Ranking antibody variants against a Rhodobacterales aldolase

The target is 2,4-dihydroxyhept-2-ene-1,7-dioic acid aldolase from Rhodobacterales.

Target sequence: MLTASAYLETANGSKYLQQLCKHFAHKVPVEYDATSAKAAMPAGPATMQADENGLHMVVTAEDDATMKRAKFVFEDHLKKFAFREPFDSLDWTDGTAGEAAA

Starting antibody Fv, numbered sequentially along each chain: VH: EVQLVQSGAEVKKPGASVKVSCKASGYTFTRHVMHWVRQAPGQGLEWIGGIVPRFGDAKYRQKFQGRVTMTADTSTSTVYMELSSLRSEDTAVYYCARISYIRLSNYYVSVIDVWGQGTLVTVSS VL: DVQVTQSPSSLSASVGDRVTITCRSSQSLIDYFFLTTLSWYLHKPGKAPQLLIYEASNRASGVPDRFSGSGSGTDFTLTISSLQPEDFATYYCMQDYDDPYTFGQGTKVEIK

Structure prediction before any mutation:
């Protein structure tokens, strides 16, 4: 299970977290509150944490091709919700291959 | 074992409202989205909207926006659909339908796998 | 809105016949994960609809192997390889790519 994480600096971390979760909840199982989320995304479990400085996102997938799609789903939807503070891309940090879910 | 049991048939006059219930059993109610779909006489299936029971978040097809309300009661595992300002074209069989999640290789897909038995709503003068 | 259109609207067939129903989408149904968001349902009067095929080509649990789905993108086919007496029904394709979710207008399969 591959892991990747990204952080978006924004005062709207909680707002975006909740918008993403509300959207995804119609397609996949999601548990969330104002600052934390878990979603059973198609590629694998994903989590989010919001604080006053931004939004931390973690995605998982079983291979590189699926990981690219997992990253894209979050990035594309977040760009749409953050239309008033546009960004080009998220800076994803990849985990090591074979690292188990923690 | 999974069952969706709907309330009985209703006869209504134009301008009235109807509230159809759908009681779920045999699964974790709060982990599954519930859709509502109808079929008017001689017509095909039409999606009305869906609700996430855990959060009470509903979304509706635009043509029903303002006339439909979906709610969920997690204590009784029941979803409700209320349609107001009824017209004769609202005469239909109304179905609740559960979204399920299936692991397909490296992905989960969502499907409608279980439907209620249907509730006939007749709107006549 | 994404529209799906079925063809034919009705057909007559005999037990043992091969039946083919098509469904065409107004846009590609391939989602972010390259999954095809197209399913097929069987519906008989007085009964609830029944899922036959999901993700274009996967049979739902308990569905006989005479039912198969194929296609990708915008053009899809449901095939019944040897029609049985219990298969006389109306068939619907449905897209769940984006809301509103939409059904085809239906294909009624009648006994000849």
């Amino acid at each position: 299970m591959l892991t990747a994480s990204a952080y978006l600096e924004t005062a709207n971390g909680s707002k975006y977290l909740q918008q993403l979760c509300k959207h995804f909840a119609h397609k996949v199982p999601v548990e969330y509150d104002a600052t934390s989320a878990k979603a059973a995304m198609p590629a694998g479990p994903a989590t989010m944490q919001a604080d006053e400085n931004g939004l931390h996102m973690v995605v998982t997938a079983e291979d590189d091709a699926t990981m690219k799609r997992a990253k894209f789903v979050f990035e594309d939807h977040l760009k749409k919700f953050a239309f008033r503070e546009p960004f080009d891309s998220l800076d994803w940090t990849d985990g090591t291959a074979g690292e188990a879910a923690a | 074992e999974v069952q969706l049991v709907q309330s009985g048939a209703e006869v209504k006059k134009p301008g009235a409202s109807v509230k159809v219930s759908c009681k779920a059993s045999g699964y974790t109610f709060t982990r599954h989205v519930m859709h509502w779909v109808r079929q008017a006489p001689g017509q095909g299936l039409e999606w009305i909207g869906g609700i996430v029971p855990r959060f009470g978040d509903a979304k509706y097809r635009q043509k029903f926006q303002g006339r439909v309300t979906m709610t969920a009661d997690t204590s009784t595992s029941t979803v409700y659909m209320e349609l107001s300002s009824l017209r004769s074209e609202d005469t239909a069989v109304y179905y609740c339908a559960r979204i399920s999640y299936i692991r397909l290789s490296n992905y989960y897909v969502s499907v409608i796998d279980v439907w209620g038995q249907g509730t006939l709503v007749t709107v006549s003068s | 809105d994404v529209q799906v259109t079925q063809s034919p609207s009705s057909l007559s067939a005999s037990v043992g016949d091969r039946v083919t129903i098509t469904c065409r989408s107004s846009q590609s149904l391939i989602d972010y994960f390259f999954l095809t968001t197209l399913s097929w349902y069987l519906h008989k009067p007085g009964k609830a609809p029944q899922l036959l095929i999901y993700e274009a080509s996967n049979r739902a649990s308990g569905v006989p192997d005479r039912f198969s789905g194929s296609g990708s993108g915008t053009d899809f086919t449901l095939t019944i390889s040897s029609l049985q007496p219990e298969d006389f029904a109306t068939y619907y394709c449905m897209q769940d790519y984006d809301d509103p979710y939409t059904f085809g207008q239906g294909t009624k399969v009648e006994i000849k």

All structures and binding outcomes here are computed predictions, with no measured affinities behind them.

Candidate 1. Carrying heavy-chain Tyr101Gly, the antibody is predicted to bind about as well as the starting design, which is retained. In CDR-H3, the tyrosine rests against target Val28 and Pro29, whereas glycine makes no lasting contact. New contacts elsewhere may offset the loss: heavy-chain Ser110 hydrogen-bonds to the backbone of target Lys27, and light-chain Tyr32 and Phe33 meet target His23 and Val28, respectively.

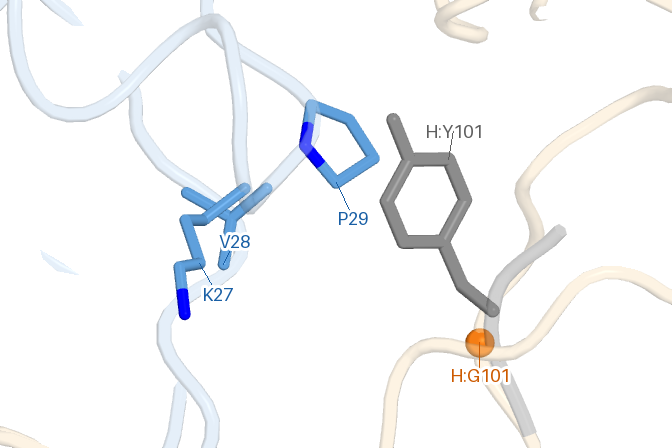
Heavy-chain Tyr101Gly near target Lys27, Val28 and Pro29, with the old side chain gray, the new one orange and target residues blue. The close-ups each come from a single predicted structure, whose polar contacts are dashed; the text counts only contacts that most of the models share.

Candidate 2. On this prediction, heavy-chain Tyr107Arg would make binding little different, so the starting design stays. The CDR-H3 tyrosine lies against target Pro42, which arginine only grazes. Aromatic rings often sit well on proline, but this particular pairing appears dispensable, at least when another long side chain takes its place.

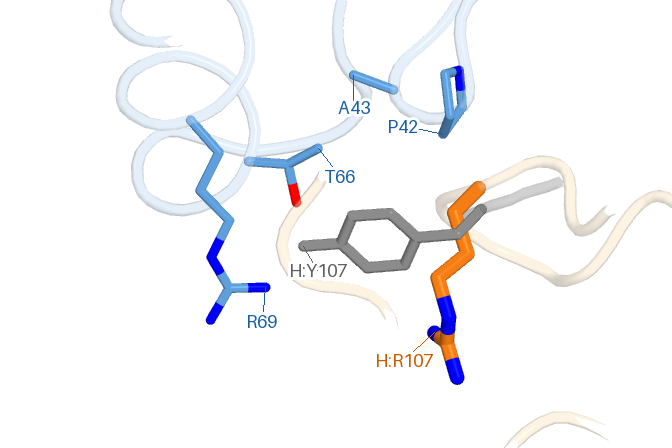
Heavy-chain Tyr107Arg with target Pro42, Ala43, Thr66 and Arg69.

Candidate 3. Heavy-chain Phe55Tyr is expected to raise affinity for the target, and this becomes the best design so far. In CDR-H2, phenylalanine contacts target Val30 and Tyr32. Tyrosine lies against target Glu31 and Tyr32 and hydrogen-bonds to the latter's backbone. The added hydroxyl probably helps by finding a polar partner on this strand while the ring still provides packing.

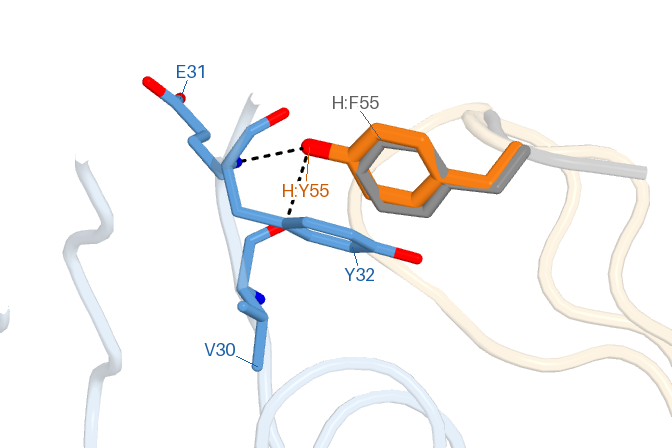
Heavy-chain Phe55Tyr beside target Val30, Glu31 and Tyr32.

Candidate 4. The computed outcome of light-chain Phe33Val is a greatly destabilized complex, and the edit is dropped. This CDR-L1 phenylalanine covers target Pro42 and Val73. The variant cannot be placed reliably on the target, so its contacts are unknown, but valine is plausibly too short to span that hydrophobic patch.

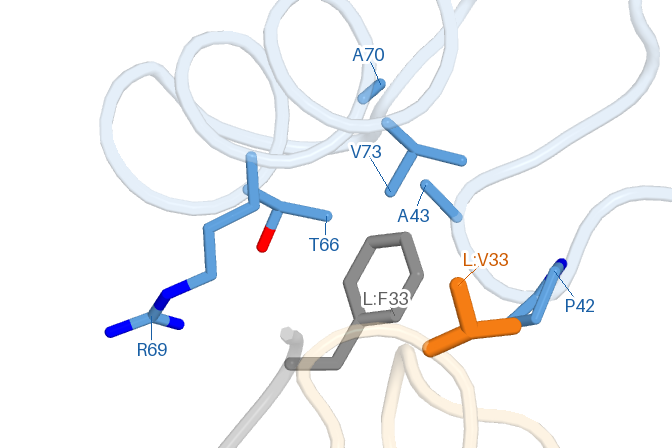
Light-chain Phe33Val, laid onto the earlier design's pose, near target Pro42, Arg69 and Val73.

Candidate 5. Heavy-chain Asp57Thr gives a worse predicted binder and is set aside. Both residues at this CDR-H2 position touch target Lys22, so packing does not explain the decline. Charge might: aspartate complements lysine, and the two form a salt bridge in the starting model, whereas threonine is neutral.

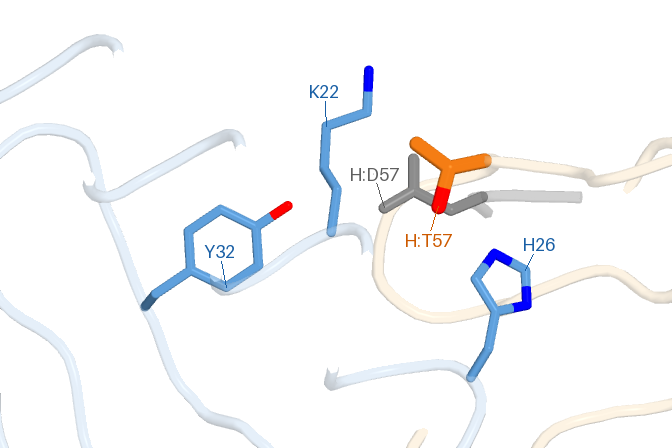
Heavy-chain Asp57Thr with target Lys22, His26 and Tyr32.

Candidate 6. On a quick pass, light-chain Phe34Trp seems roughly binding-neutral in the model, and phenylalanine stays. Either CDR-L1 ring leans on target Arg69, in keeping with the tendency of aromatic faces to pair with arginine. The larger ring finds no new partner, and heavy-chain Tyr107 loses a hydrogen bond to target Thr66 at no evident cost.

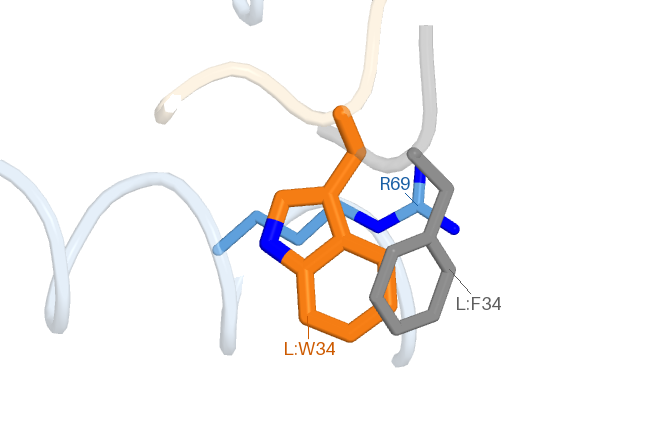
Light-chain Phe34Trp beside target Arg69.

Candidate 7. Carrying heavy-chain Asp57Ser, the antibody is predicted to be a weaker binder than the best design so far, so aspartate remains. Where aspartate sits against target Lys22, serine only brushes that residue and target His26. Threonine and serine differ in bulk but both remove the negative charge, which strengthens the inference that charge matters here.

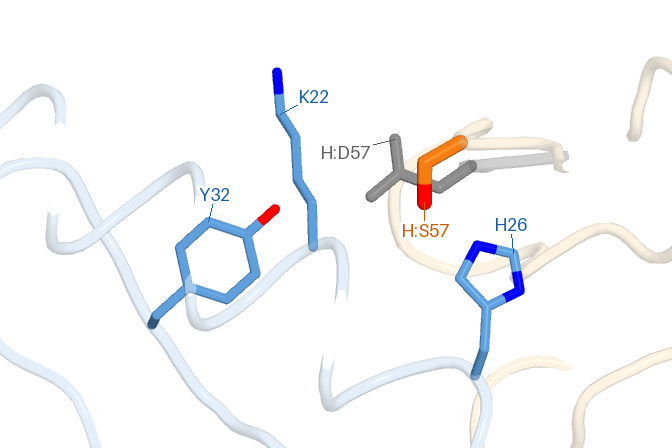
Heavy-chain Asp57Ser with target Lys22, His26 and Tyr32.

Candidate 8. On this prediction, light-chain Tyr101Phe would make binding weaker, and it is not kept. The CDR-L3 tyrosine has only marginal contact with target Lys27, and phenylalanine has none that persists. The hydroxyl may support nearby polar groups or the loop's shape, though so faint a contact leaves the cause unclear.

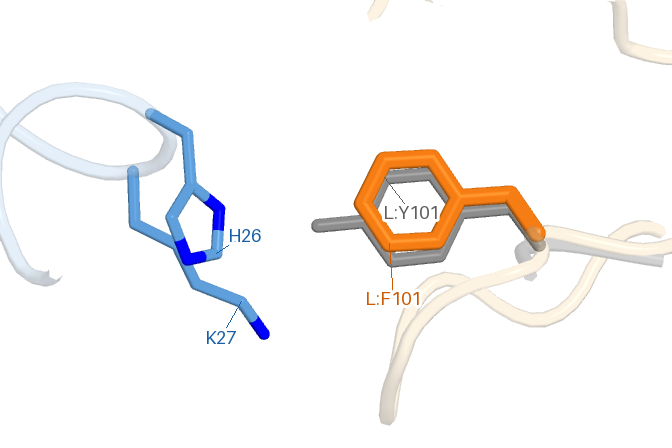
Light-chain Tyr101Phe near target His26 and Lys27.

Candidate 9. Heavy-chain Tyr108Lys is expected to leave affinity essentially intact and is not carried forward. Before and after, this CDR-H3 residue forms a backbone-to-backbone hydrogen bond with target Pro42. That bond uses no side-chain atoms, which probably explains why an aromatic ring can give way to a flexible, charged group.

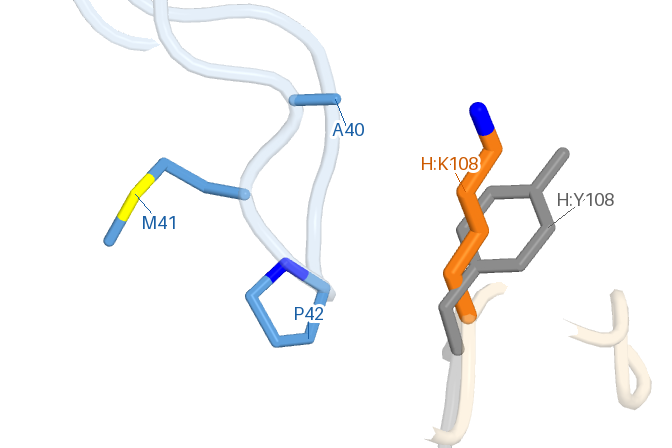
Heavy-chain Tyr108Lys with target Ala40, Met41 and Pro42.

Candidate 10. The modelled outcome of heavy-chain Tyr101Val is a complex of similar stability, so tyrosine stays. Valine still reaches target Pro29 but loses Val28. The loop's other contacts shift, perhaps in compensation: heavy-chain Tyr107 releases target Pro42, heavy-chain Tyr108 settles against target Pro42 and Gly44, and heavy-chain Ser110 again bonds to the backbone of target Lys27.

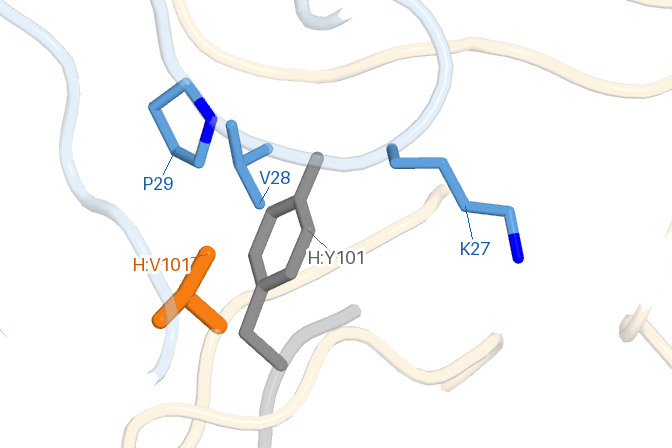
Heavy-chain Tyr101Val near target Lys27, Val28 and Pro29.

Candidate 11. Heavy-chain Tyr108Ile brings no real change in predicted binding and is left out. The main-chain hydrogen bond to target Pro42 survives once more. With aromatic, charged and branched residues faring alike, this position seems to contribute mainly through its backbone.

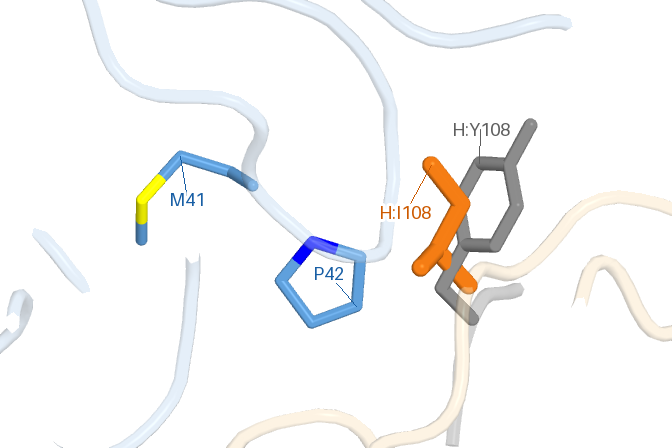
Heavy-chain Tyr108Ile beside target Met41 and Pro42.

Candidate 12. At a glance, heavy-chain Val52Tyr seems about neutral for computed binding, and valine is retained. This CDR-H2 valine touches target Ala25 and His26. Tyrosine keeps the alanine contact but trades the histidine for a hydrogen bond to the backbone of target Val30, while heavy-chain Tyr107 loses its bond to target Thr66. Gains and losses may simply cancel.

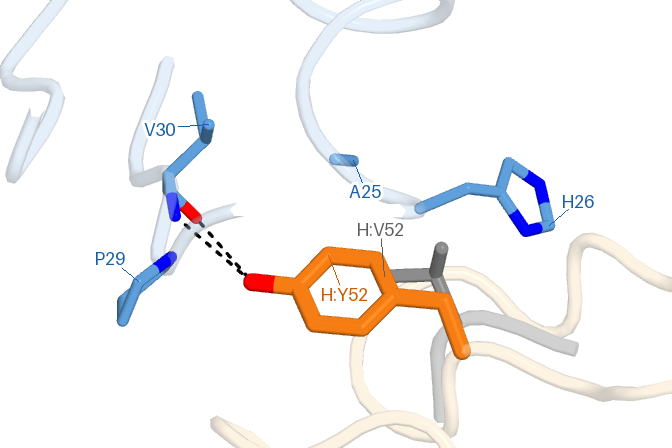
Heavy-chain Val52Tyr with target Ala25, His26, Pro29 and Val30.

Candidate 13. Carrying heavy-chain Tyr107Asp, the antibody is predicted to bind far more weakly, and the edit is discarded. In the best design so far, the tyrosine rests on target Pro42 and Thr66 and hydrogen-bonds to target Thr66 and Arg69. The variant yields no dependable binding geometry. Since arginine is tolerated in the starting design, aspartate's shortness or negative charge may be responsible, despite the target arginine nearby.

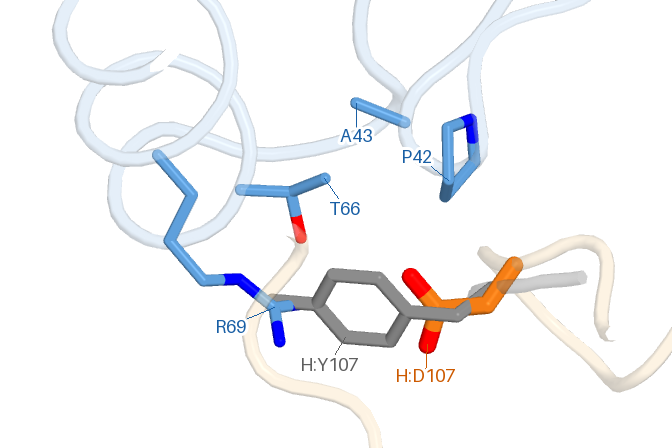
Heavy-chain Tyr107Asp with target Pro42, Ala43, Thr66 and Arg69.

Candidate 14. On this prediction, light-chain Tyr97Lys would make binding much stronger, and it joins heavy-chain Phe55Tyr in the best design so far. The CDR-L3 tyrosine hardly reaches target Lys27, whereas the new lysine hydrogen-bonds to it through its own backbone. Heavy-chain Tyr107 loses its bond to target Thr66. Removing the ring may let the loop sit more favorably, but the contacts do not fully explain so large a gain.

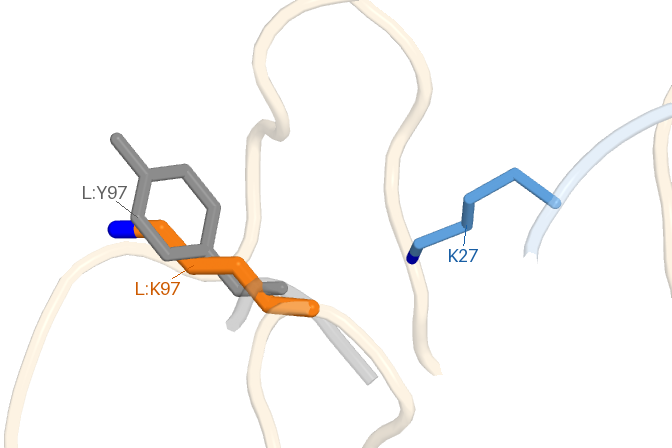
Light-chain Tyr97Lys beside target Lys27.

Candidate 15. Light-chain Phe34Gln is expected to lower affinity sharply and is rejected. Phenylalanine now lies against target Arg69 and Phe72, while glutamine merely skims the arginine. Light-chain Tyr32 also exchanges target His23 for Phe72, and light-chain Asp31 loses its salt bridge to target Lys27. Given that tryptophan is tolerated, an aromatic face here probably helps seat CDR-L1.

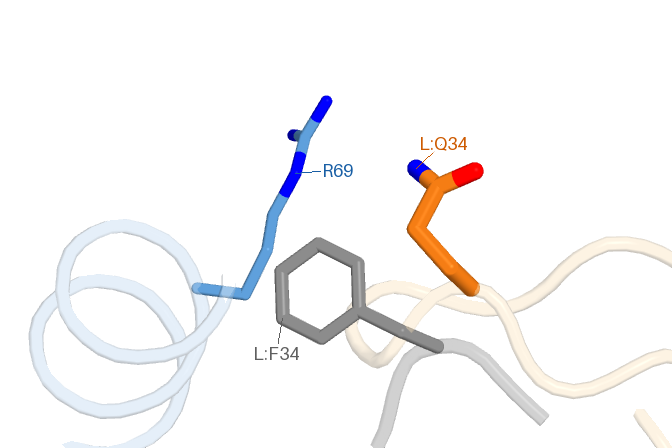
Light-chain Phe34Gln near target Arg69, with the old binder laid onto the new pose.

Candidate 16. The predicted outcome of light-chain Phe33Tyr is a less stable complex, so phenylalanine stays. It nestles among target Phe24, Lys27, Val28, Met41, Pro42 and Val73; tyrosine keeps only Pro42 and Val73 and adds Ala43. Light-chain Tyr32 shifts from target His23 to Phe72 and Val73, and the light-chain Asp31 salt bridge breaks, although heavy-chain Tyr107 regains its bond to target Thr66. The largely nonpolar pocket seems to accommodate a hydroxyl poorly.

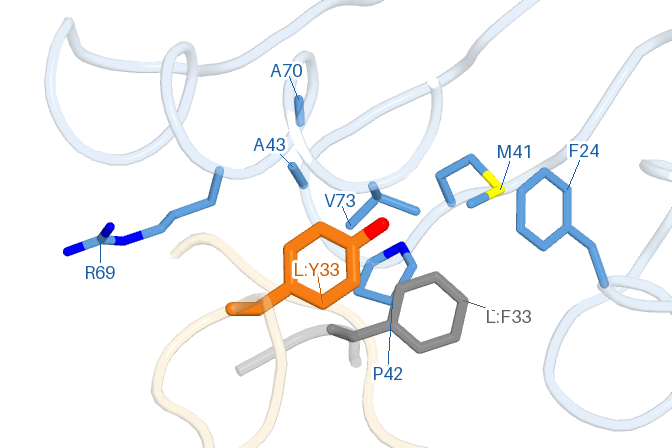
Light-chain Phe33Tyr among target Phe24, Met41, Pro42, Ala43 and Val73.

Candidate 17. Heavy-chain Ile99Leu gives a better predicted binder and is added to the best design so far. In CDR-H3, isoleucine makes only glancing contact with target His26, while leucine fits against target Lys27. The residues are the same size, so moving the branch point probably improves the fit to lysine's hydrocarbon stem. The light-chain Asp31 salt bridge to that lysine is lost here too, suggesting it is not essential.

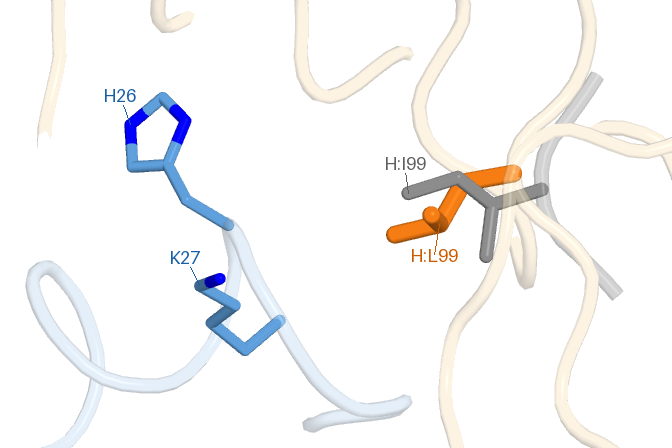
Heavy-chain Ile99Leu beside target His26 and Lys27.

Candidate 18. On a quick pass, heavy-chain Ser110Leu seems to leave modelled binding about the same, and serine is kept. This CDR-H3 serine hydrogen-bonds to the backbone of target Lys27; leucine instead presses against target Lys27 and Val28. Heavy-chain Tyr108 gains packing with target Pro42, and the backbone of light-chain Lys97 recovers its bond to target Lys27. These additions may just balance the lost serine bond.

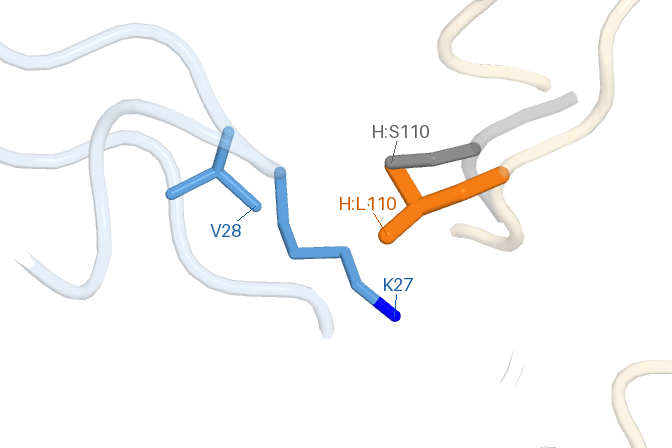
Heavy-chain Ser110Leu with target Lys27 and Val28.

The best design overall is candidate 17, carrying heavy-chain Phe55Tyr + heavy-chain Ile99Leu + light-chain Tyr97Lys. It is predicted to bind far better than the start, and its interface is modelled with confidence.

Final sequence: VH: EVQLVQSGAEVKKPGASVKVSCKASGYTFTRHVMHWVRQAPGQGLEWIGGIVPRYGDAKYRQKFQGRVTMTADTSTSTVYMELSSLRSEDTAVYYCARLSYIRLSNYYVSVIDVWGQGTLVTVSS VL: DVQVTQSPSSLSASVGDRVTITCRSSQSLIDYFFLTTLSWYLHKPGKAPQLLIYEASNRASGVPDRFSGSGSGTDFTLTISSLQPEDFATYYCMQDKDDPYTFGQGTKVEIK

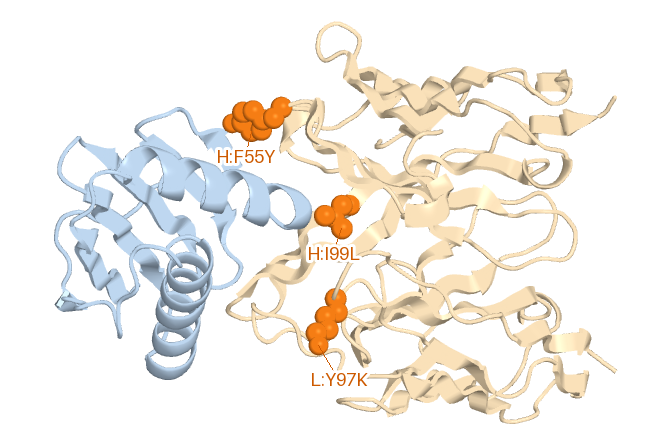
The whole final complex, with the target pale blue, the binder pale orange and side chains that differ from the start as orange spheres.

The predictions favor aromatic residues in CDR-L1. Light-chain position 33 prefers phenylalanine for the hydrophobic pocket around target Val28, Met41, Pro42 and Val73, and light-chain position 34 takes phenylalanine or tryptophan against target Arg69. In the heavy chain, they favor tyrosine at 55, bonding to the backbone of target Tyr32, and aspartate at 57, which in the final model forms a salt bridge with target Lys22 and a hydrogen bond with target His26. Around target Lys27, the preferred residues are heavy-chain Leu99, light-chain Tyr101 and light-chain Lys97, although the last two make no steady target contact in the final model.

Heavy-chain positions 52, 101, 108 and 110 tolerate the replacements tried, without predicted benefit. The edits to avoid, on these predictions, are those that shrink light-chain Phe33 or add a hydroxyl to it, replace the ring of light-chain Phe34 with glutamine, remove the hydroxyl of light-chain Tyr101, neutralize heavy-chain Asp57, or put aspartate at heavy-chain position 107.